The target is a bacterial STAS/SEC14 domain-containing protein.

Target sequence: MLEILPETEGKLLVAKASNKLTTKDYEDIFIPKLNKLIEQHGKIRILMFLDKSFSGWELGAAWDDAKFGIEHRKDFEKIAVVGGPKWVDWCTKIGGYFMSIEVNTAEASGFQKALDWIKA

Starting minibinder sequence: SSLVSEEEIEEILEIFKEMVEEIVEEAKERGESFSDAKNNILSMAVFAVGAILGVAEDLDDEGREEQRRMLIDLAREIIEFALKVIREEEEESN

Predicted structure:
């Protein structure tokens, strides 16, 4: 399940993921919001908070995420992932390295620090 | 930033294998079905390959064919290892 959080403002999208991220979460909520913000601001920032209940992606959602990331790789300035398992943190860093996106990862307790970083 | 050395490629592949093994081990420890672990292994492979192929496309535009080939080989090895582990775990479960 994907939820847009009230910290979202300007070019910054703040979202919370709980349980499994589904293809509907991406196609009905995340991608439409990302497209809108990119159209409005050109370059955007994302903070993704992964809740304790987070259990991963539906494969269709992972595909949608990867495809959107490749198509729009020049449209992202900064990405932060908070509360993710080690393998998600690694994917975030690999994505940042290869696509030249500034990235950061933190444990769940670091939400506010990650929020401060993504706004800087 | 652009160039990837053979050492960096080997490190990326080693860490990917390590993460796959951790996903499998955690699923077994929690008594969970392999279906969720399988999805997470495939998702991790999809995320990594997507990033790698994005850069490989940029290198092709810059005429850096050898670096592009090294990245495509890395992407193939990632997929092959993920599928190998999934096949082995499904054989053990059945």
């Amino acid at each position: 399940m994907l939820e847009i959080l009230p910290e979202t403002e300007g070019k910054l999208l703040v979202a919370k993921a709980s349980n499994k991220l589904t293809t509907k979460d991406y196609e009905d909520i995340f991608i439409p919001k990302l497209n809108k913000l990119i159209e409005q601001h050109g370059k955007i920032r994302i903070l993704m908070f992964l809740d304790k209940s987070f259990s991963g992606w539906e494969l269709g959602a992972a595909w949608d995420d990867a495809k959107f990331g490749i198509e729009h790789r020049k449209d992202f300035e900064k990405i932060a992932v908070v509360g993710g398992p080690k393998w998600v943190d690694w994917c975030t860093k690999i994505g940042g390295y290869f696509m030249s996106i500034e990235v950061n990862t933190a444990e769940a307790s670091g939400f506010q620090k990650a929020l401060d970083w993504i706004k800087a | 930033s652009s160039l990837v050395s053979e050492e960096e490629i080997e490190e990326i592949l080693e860490i990917f294998k390590e993460m796959v093994e951790e996903i499998v081990e955690e699923a077994k420890e929690r008594g969970e079905s392999f279906s969720d672990a399988k999805n997470n292994i495939l998702s991790m492979a999809v995320f990594a390959v997507g990033a790698i192929l994005g850069v490989a496309e940029d290198l092709d535009d810059e005429g850096r064919e050898e670096q592009r080939r090294m990245l495509i080989d890395l992407a193939r090895e990632i997929i092959e290892f993920a599928l190998k582990v999934i096949r082995e775990e499904e054989e053990e479960s059945n």

Every structure and binding outcome here comes from computation, and nothing has been measured.

The first design makes two mutations in the binder's second helix: glycine 50 to valine and aspartate 60 to threonine. Neither original residue has a steady target contact. The predicted outcome for binding is a steep decline. Val50 reaches the target's Trp63, Ala66 and Ile70, while Thr60 touches nothing and the binder's Phe47 loses target Cys91. The added bulk may shift the helix, but the two mutations cannot be judged separately here.

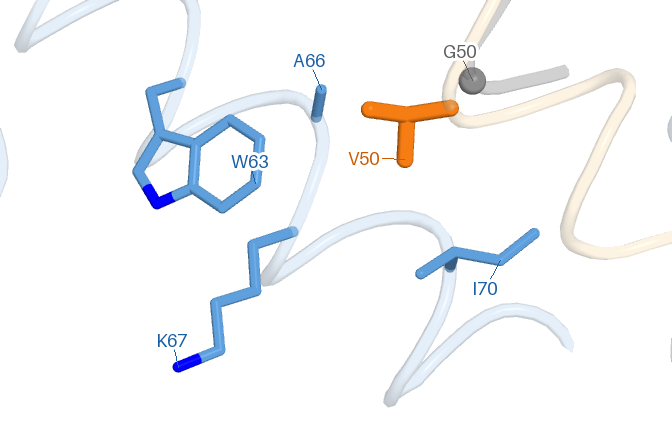
Glycine 50 to valine beside Trp63, Ala66, Lys67 and Ile70, with the old residue gray, the new one orange and the target's residues blue. Only one of the repeated predictions is pictured each time, with dashes for its possible hydrogen bonds; the text goes by what most predictions agree on, which may be fewer bonds.

The next design, again from the starting sequence, changes valine 4 to proline in the N-terminal loop and glutamate 57 to alanine in helix 2, both without stable target contacts. Following these mutations, predicted binding is sharply reduced. Pro4 meets target Phe98, and Ala57 stays clear of the interface. The contacts don't explain the drop.

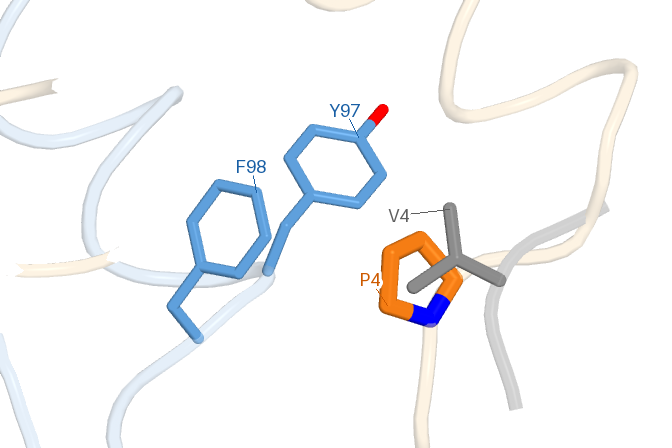
Valine 4 to proline, with target Tyr97 and Phe98.

In helix 2, the binder's Asn40 hydrogen-bonds to the backbone of target Ser55 and rests against Trp87, while its Leu42 grazes target Leu59. With the working design as the baseline, changing asparagine 40 to aspartate and leucine 42 to tyrosine keeps predicted affinity about level. Asp40 retains Trp87 but loses the hydrogen bond, which therefore seems dispensable. Tyr42 still only brushes Leu59.

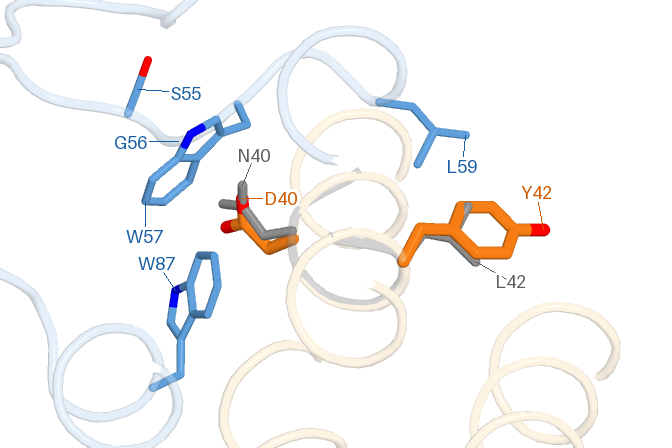
Asparagine 40 to aspartate and leucine 42 to tyrosine, with target Ser55, Gly56, Trp57, Leu59 and Trp87.

Next come phenylalanine 16 to tyrosine, at a helix 1 position with no consistent contact, and methionine 44 to alanine, where the methionine lies against target Trp87 and Cys91. According to the structural model, the pair decreases binding. Tyr16 finds no partner, and Ala44 keeps Trp87 but falls short of Cys91. Shortening the methionine plausibly leaves a gap in the hydrophobic packing.

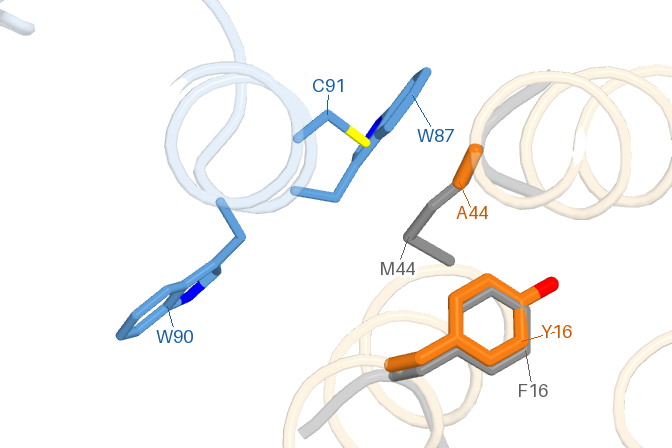
Methionine 44 to alanine and phenylalanine 16 to tyrosine, with target Trp87, Trp90 and Cys91.

The binder's Ile12, in helix 1, leans on target Phe98, and its Asn40 contacts target Ser55 and Trp87. Changing isoleucine 12 to alanine and asparagine 40 to methionine is predicted to strongly disfavor complex formation. The model cannot place the binder reliably, so there are no new contacts to read. Lost hydrophobic surface at 12 or crowding at 40 could be responsible.

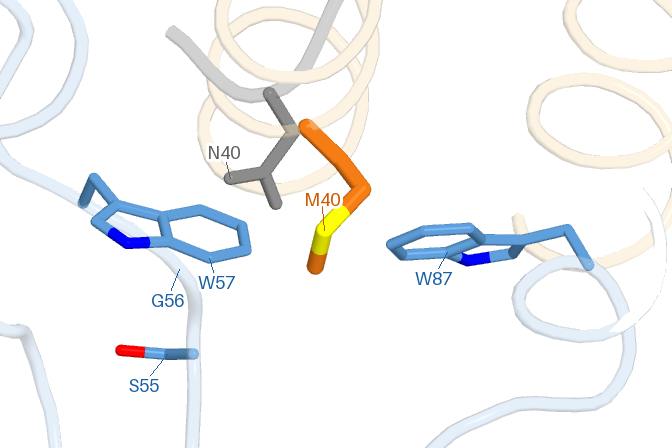
Asparagine 40 to methionine, with target Ser55, Gly56, Trp57 and Trp87.

Phenylalanine 16 to tyrosine returns with glutamate 57 to valine, and neither original side chain engages the target steadily. Against the working design, the computed binding outcome is a wash. Tyr16 now touches target Trp90, while Val57 makes no contact. Tyrosine appears tolerable at 16, which points toward Ala44 as the cause of the earlier decline.

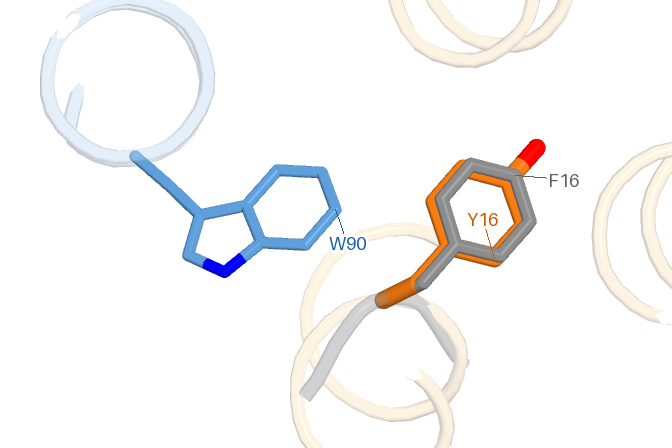
Phenylalanine 16 to tyrosine, with target Trp90.

Another design changes leucine 3 to methionine, at a loop position free of the target, and isoleucine 23 to arginine, where helix 1 meets target Trp87. The predicted outcome is essentially no change. Met3 skims target Tyr97 and Arg23 only grazes Trp87, while the binder's Met19 and Ala51 slip off target Trp87 and Phe98, respectively. These contacts seem to contribute little.

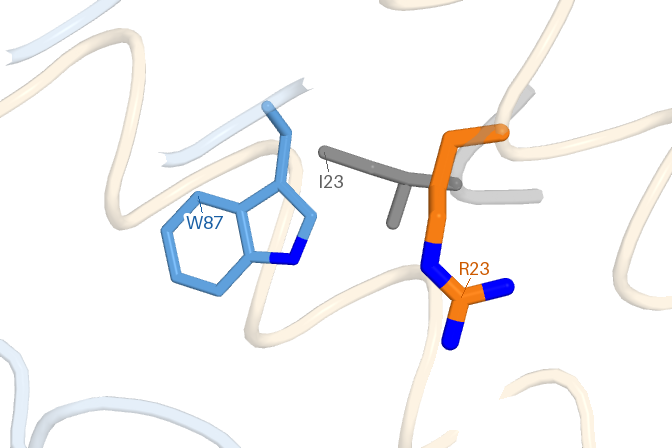
Isoleucine 23 to arginine, with target Trp87.

Phenylalanine 16 to tyrosine is now combined with glycine 50 to asparagine, both at positions lacking steady contacts. Following these mutations, modelled binding is greatly reduced. Tyr16 touches target Ile94 and Asn50 sits against target Ala66. New hydrogen bonds, from the binder's Glu26 to target Trp87 and from its Asn40 to the target Trp57 backbone, do not compensate. Since Tyr16 has been tolerated, I suspect Asn50, which brings a polar amide to a nonpolar patch.

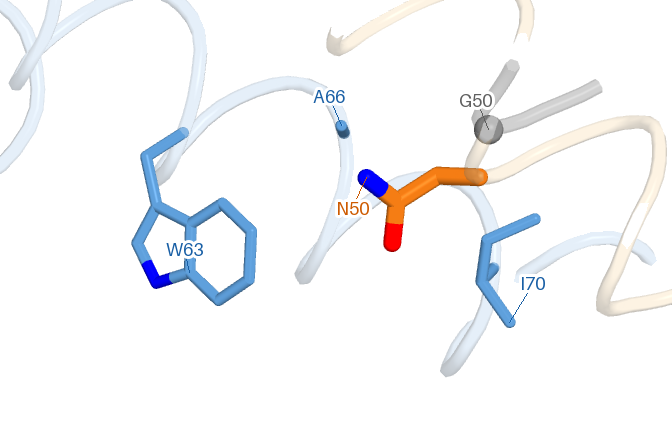
Glycine 50 to asparagine, with target Trp63, Ala66 and Ile70.

Midway along helix 2, the binder's Ser43 touches target Trp57, and its Phe47 spans target Asp65, Ala66 and Cys91. Relative to the working design, serine 43 to threonine with phenylalanine 47 to methionine leaves predicted affinity near baseline. Thr43 adds target Ala62 and Trp87, and Met47 trades Ala66 for Trp57. A flexible hydrophobic chain can apparently stand in for the ring, at least beside threonine.

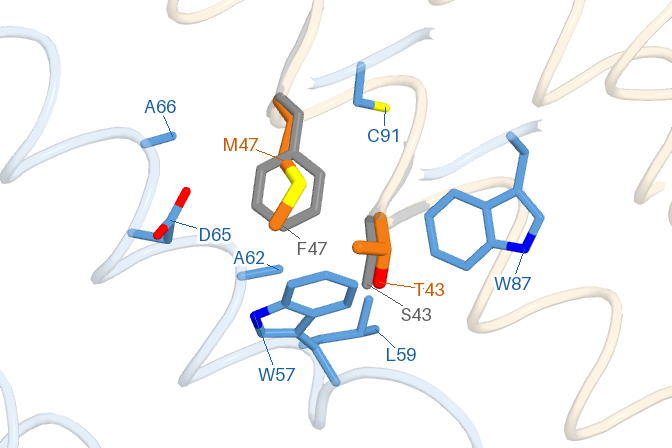
Phenylalanine 47 to methionine and serine 43 to threonine, with target Trp57, Leu59, Ala62, Asp65, Ala66, Trp87 and Cys91.

The following design changes aspartate 58 to alanine and leucine 71 to isoleucine. Asp58, in helix 2, forms a salt bridge with target Arg73, while Leu71, in helix 3, has no regular partner. In the model, this decreases binding. Ala58 hardly reaches Arg73, Ile71 brushes target Phe98, and the binder's Leu53 picks up target Trp63. Losing the charge pair is the likeliest cause, though it is not isolated.

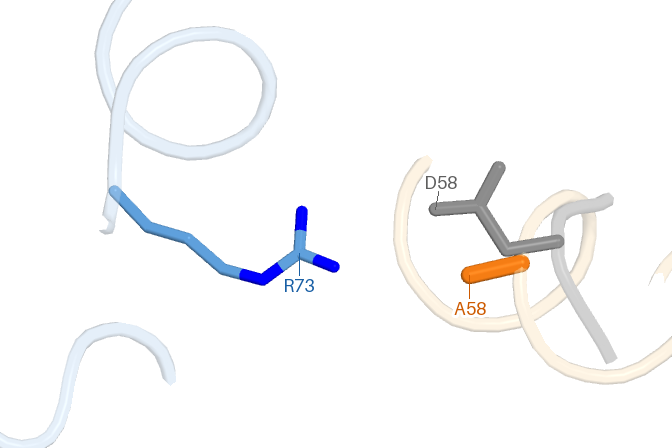
Aspartate 58 to alanine, with target Arg73 and the old binder laid onto the new pose.

Methionine 19 to threonine, where helix 1 contacts target Trp87, is paired with glycine 50 to valine, where the glycine has no lasting contact. The combination is predicted to favor complex formation, and it becomes the working design. Thr19 keeps Trp87, and Val50 again meets target Trp63, Ala66 and Ile70. Those same valine contacts accompanied a steep decline in the first design, so context matters. Perhaps the shorter residue at 19 lets the binder settle around the added bulk, or perhaps Thr60 was the earlier problem.

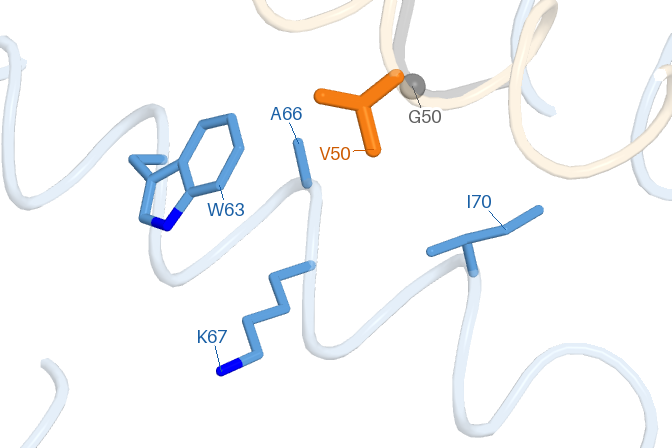
Glycine 50 to valine, with target Trp63, Ala66, Lys67 and Ile70.

On this background, the binder's Glu22 in helix 1 skims target Lys86, and its Ser43 rests on target Trp87. For glutamate 22 to asparagine with serine 43 to lysine, the predicted binding outcome is a large loss. Asn22 loses contact. Lys43 forms a salt bridge with target Asp65 and lies among Trp57, Ala62 and Trp87, but the binder's Phe47 loses target Trp57 and Ala62, and its Asn39 loses a hydrogen bond to the Trp57 backbone. The long, charged side chain may displace more than its salt bridge repays.

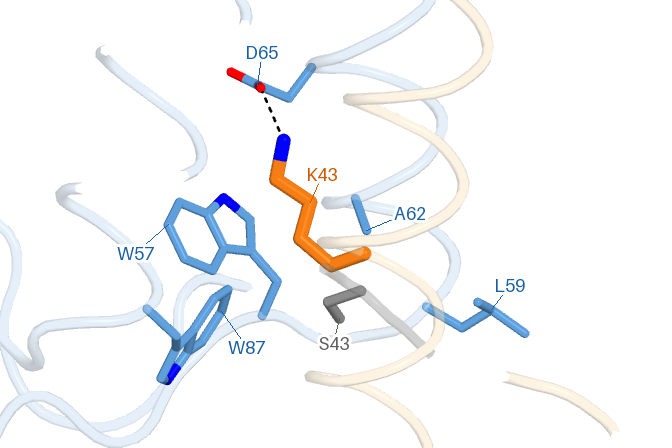
Serine 43 to lysine, with target Trp57, Leu59, Ala62, Asp65 and Trp87.

Two helix 2 mutations follow: alanine 37 to isoleucine, away from any target contact, and serine 43 to threonine, beside target Trp87. The computed outcome for binding is little change. Ile37 touches nothing, while Thr43 contacts target Trp57, Ala62 and Trp87. Position 43 seems to have room for an extra methyl group.

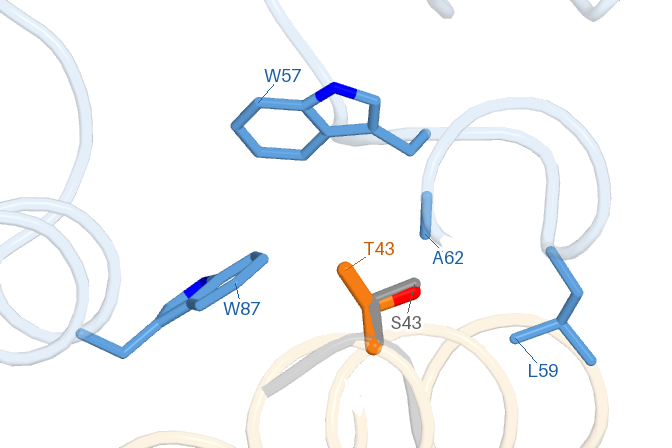
Serine 43 to threonine, with target Trp57, Leu59, Ala62 and Trp87.

In the working design, Thr19 touches target Trp87 and Leu71 now reaches target Phe98. Following threonine 19 to methionine and leucine 71 to tyrosine, predicted binding falls sharply. Met19 spreads across target Trp87, Trp90 and Cys91, but the binder's Phe16 loses Trp90, and Tyr71 leaves the target. This fits the idea that Met19 and Val50 suit each other poorly, although the tyrosine could equally be disturbing the binder's fold.

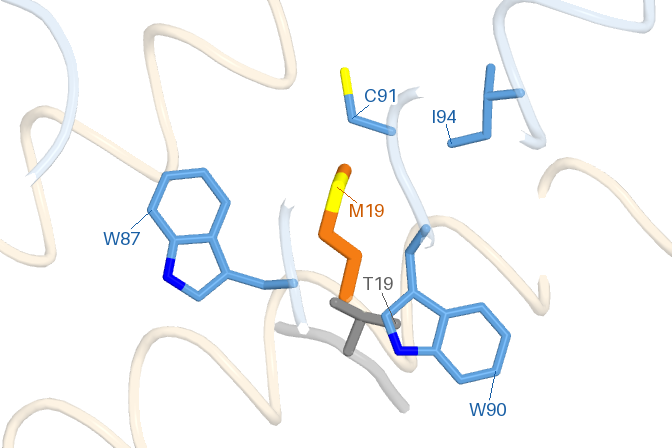
Threonine 19 to methionine, with target Trp87, Trp90, Cys91 and Ile94.

The binder's Ile15, in helix 1, lies against target Trp90, and its Ala51, in helix 2, lightly touches target Ile70, Gly95 and Phe98. Compared with the working design, isoleucine 15 to serine with alanine 51 to isoleucine raises predicted affinity, and both mutations are carried forward. Ser15 hydrogen-bonds to Trp90, and Ile51 nestles against target Ala66, Phe98 and Met99. The isoleucine probably fills hydrophobic space that alanine left open, while the serine offers the indole a polar partner. Either or both could account for the gain.

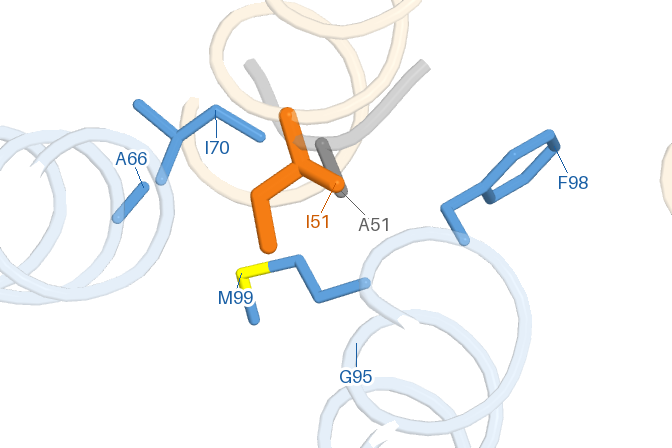
Alanine 51 to isoleucine, with target Ala66, Ile70, Gly95, Phe98 and Met99.

In the binder's N-terminal loop, Ser2 is free and Val4 now contacts target Tyr97. According to the model, serine 2 to asparagine with valine 4 to proline leaves binding about the same. Asn2 grazes target Tyr97, Phe98 and Ser100, and Pro4 touches both aromatic rings. The binder's Ile12 loses Tyr97, which may offset the additions.

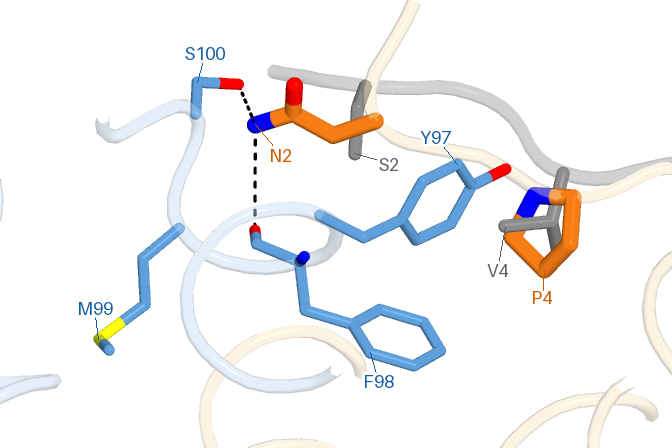
Valine 4 to proline and serine 2 to asparagine, with target Tyr97, Phe98, Met99 and Ser100.

Valine 4 to proline, beside target Tyr97, is next joined by valine 46 to isoleucine, where helix 2 meets target Trp63. The pair is expected to leave complex formation largely unaffected. Pro4 again adds target Phe98, and Ile46 extends to target Leu59 and Ala62. Valine may already supply the packing that matters at 46.

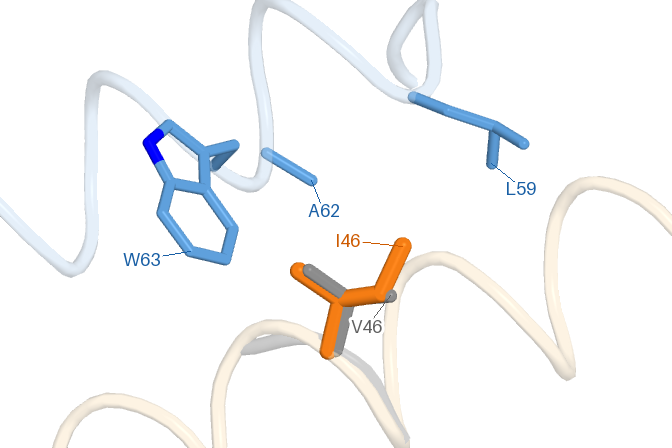
Valine 46 to isoleucine, with target Leu59, Ala62 and Trp63.

Another design couples valine 4 to proline, at the same Tyr97 contact, with glutamate 25 to arginine, a helix 1 position off the interface. The predicted binding outcome against the working design is a wash. Pro4 touches target Tyr97 and Phe98, and Arg25 touches nothing. Proline looks neutral on this background, so its early decline may reflect Ala57 or the different starting context.

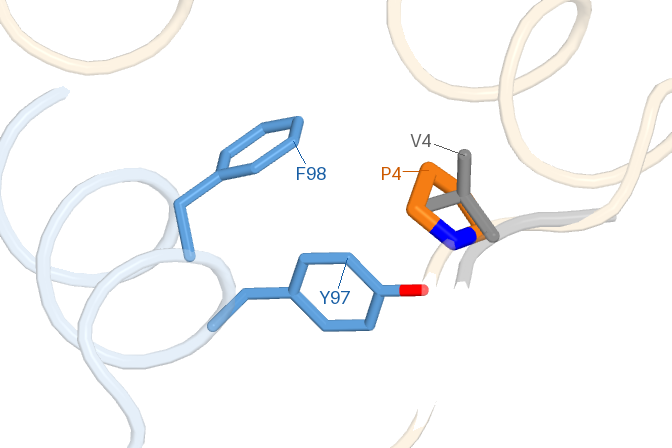
Valine 4 to proline, with target Tyr97 and Phe98.

Serine 2 to asparagine is then tried with glutamate 89 to valine, in helix 3, and neither original residue contacts the target steadily. The modelled outcome is no real change. Both replacements also stay off the target, which probably explains it.

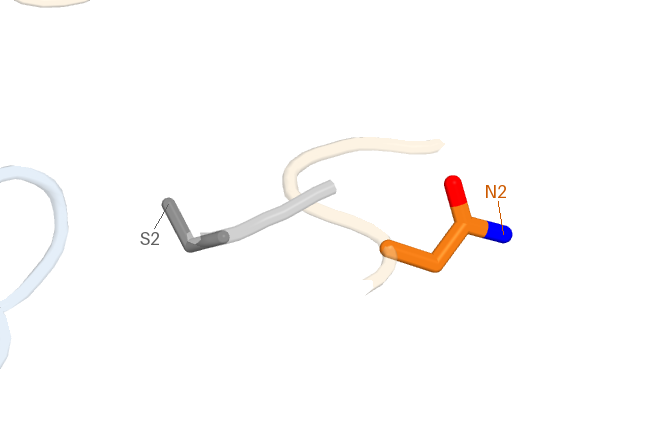
Serine 2 to asparagine, with the old binder laid onto the new pose and no target residue close enough to draw.

The best design overall carries isoleucine 15 to serine, methionine 19 to threonine, glycine 50 to valine and alanine 51 to isoleucine. It is predicted to bind better than the starting design, with a confidently modelled interface.

Final sequence: SSLVSEEEIEEILESFKETVEEIVEEAKERGESFSDAKNNILSMAVFAVVIILGVAEDLDDEGREEQRRMLIDLAREIIEFALKVIREEEEESN

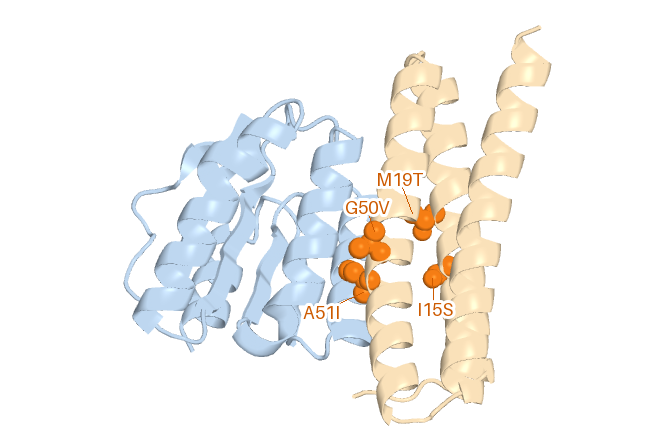
The whole final complex, with the target pale blue, the binder pale orange and the side chains that differ from the start as orange spheres.

For this target, the predictions favor a largely hydrophobic face on binder helix 2. That means methionine at 44 against target Trp87, Trp90 and Cys91, valine or isoleucine at 46 against Trp63, and a large nonpolar residue at 47 near Trp57 and Cys91. Valine at 50 and isoleucine at 51 cover the target's Trp63, Ala66, Phe98 and Met99, but each helped only alongside a smaller polar residue in helix 1, threonine at 19 or serine at 15, facing target Trp87 and Trp90. The models also favor keeping binder Ile12 and Leu71 against target Phe98, a small residue at 43, and the acidic Asp58 and Glu22 opposite target Arg73 and Lys86.

Though every mutation was tested in a pair, the predictions argue against alanine at binder positions 12, 44 or 58, methionine at 40, lysine at 43, asparagine at 50, tyrosine at 71, and Met19 together with Val50. Extra contacts alone, particularly from the N-terminal loop, are no guarantee of better predicted binding.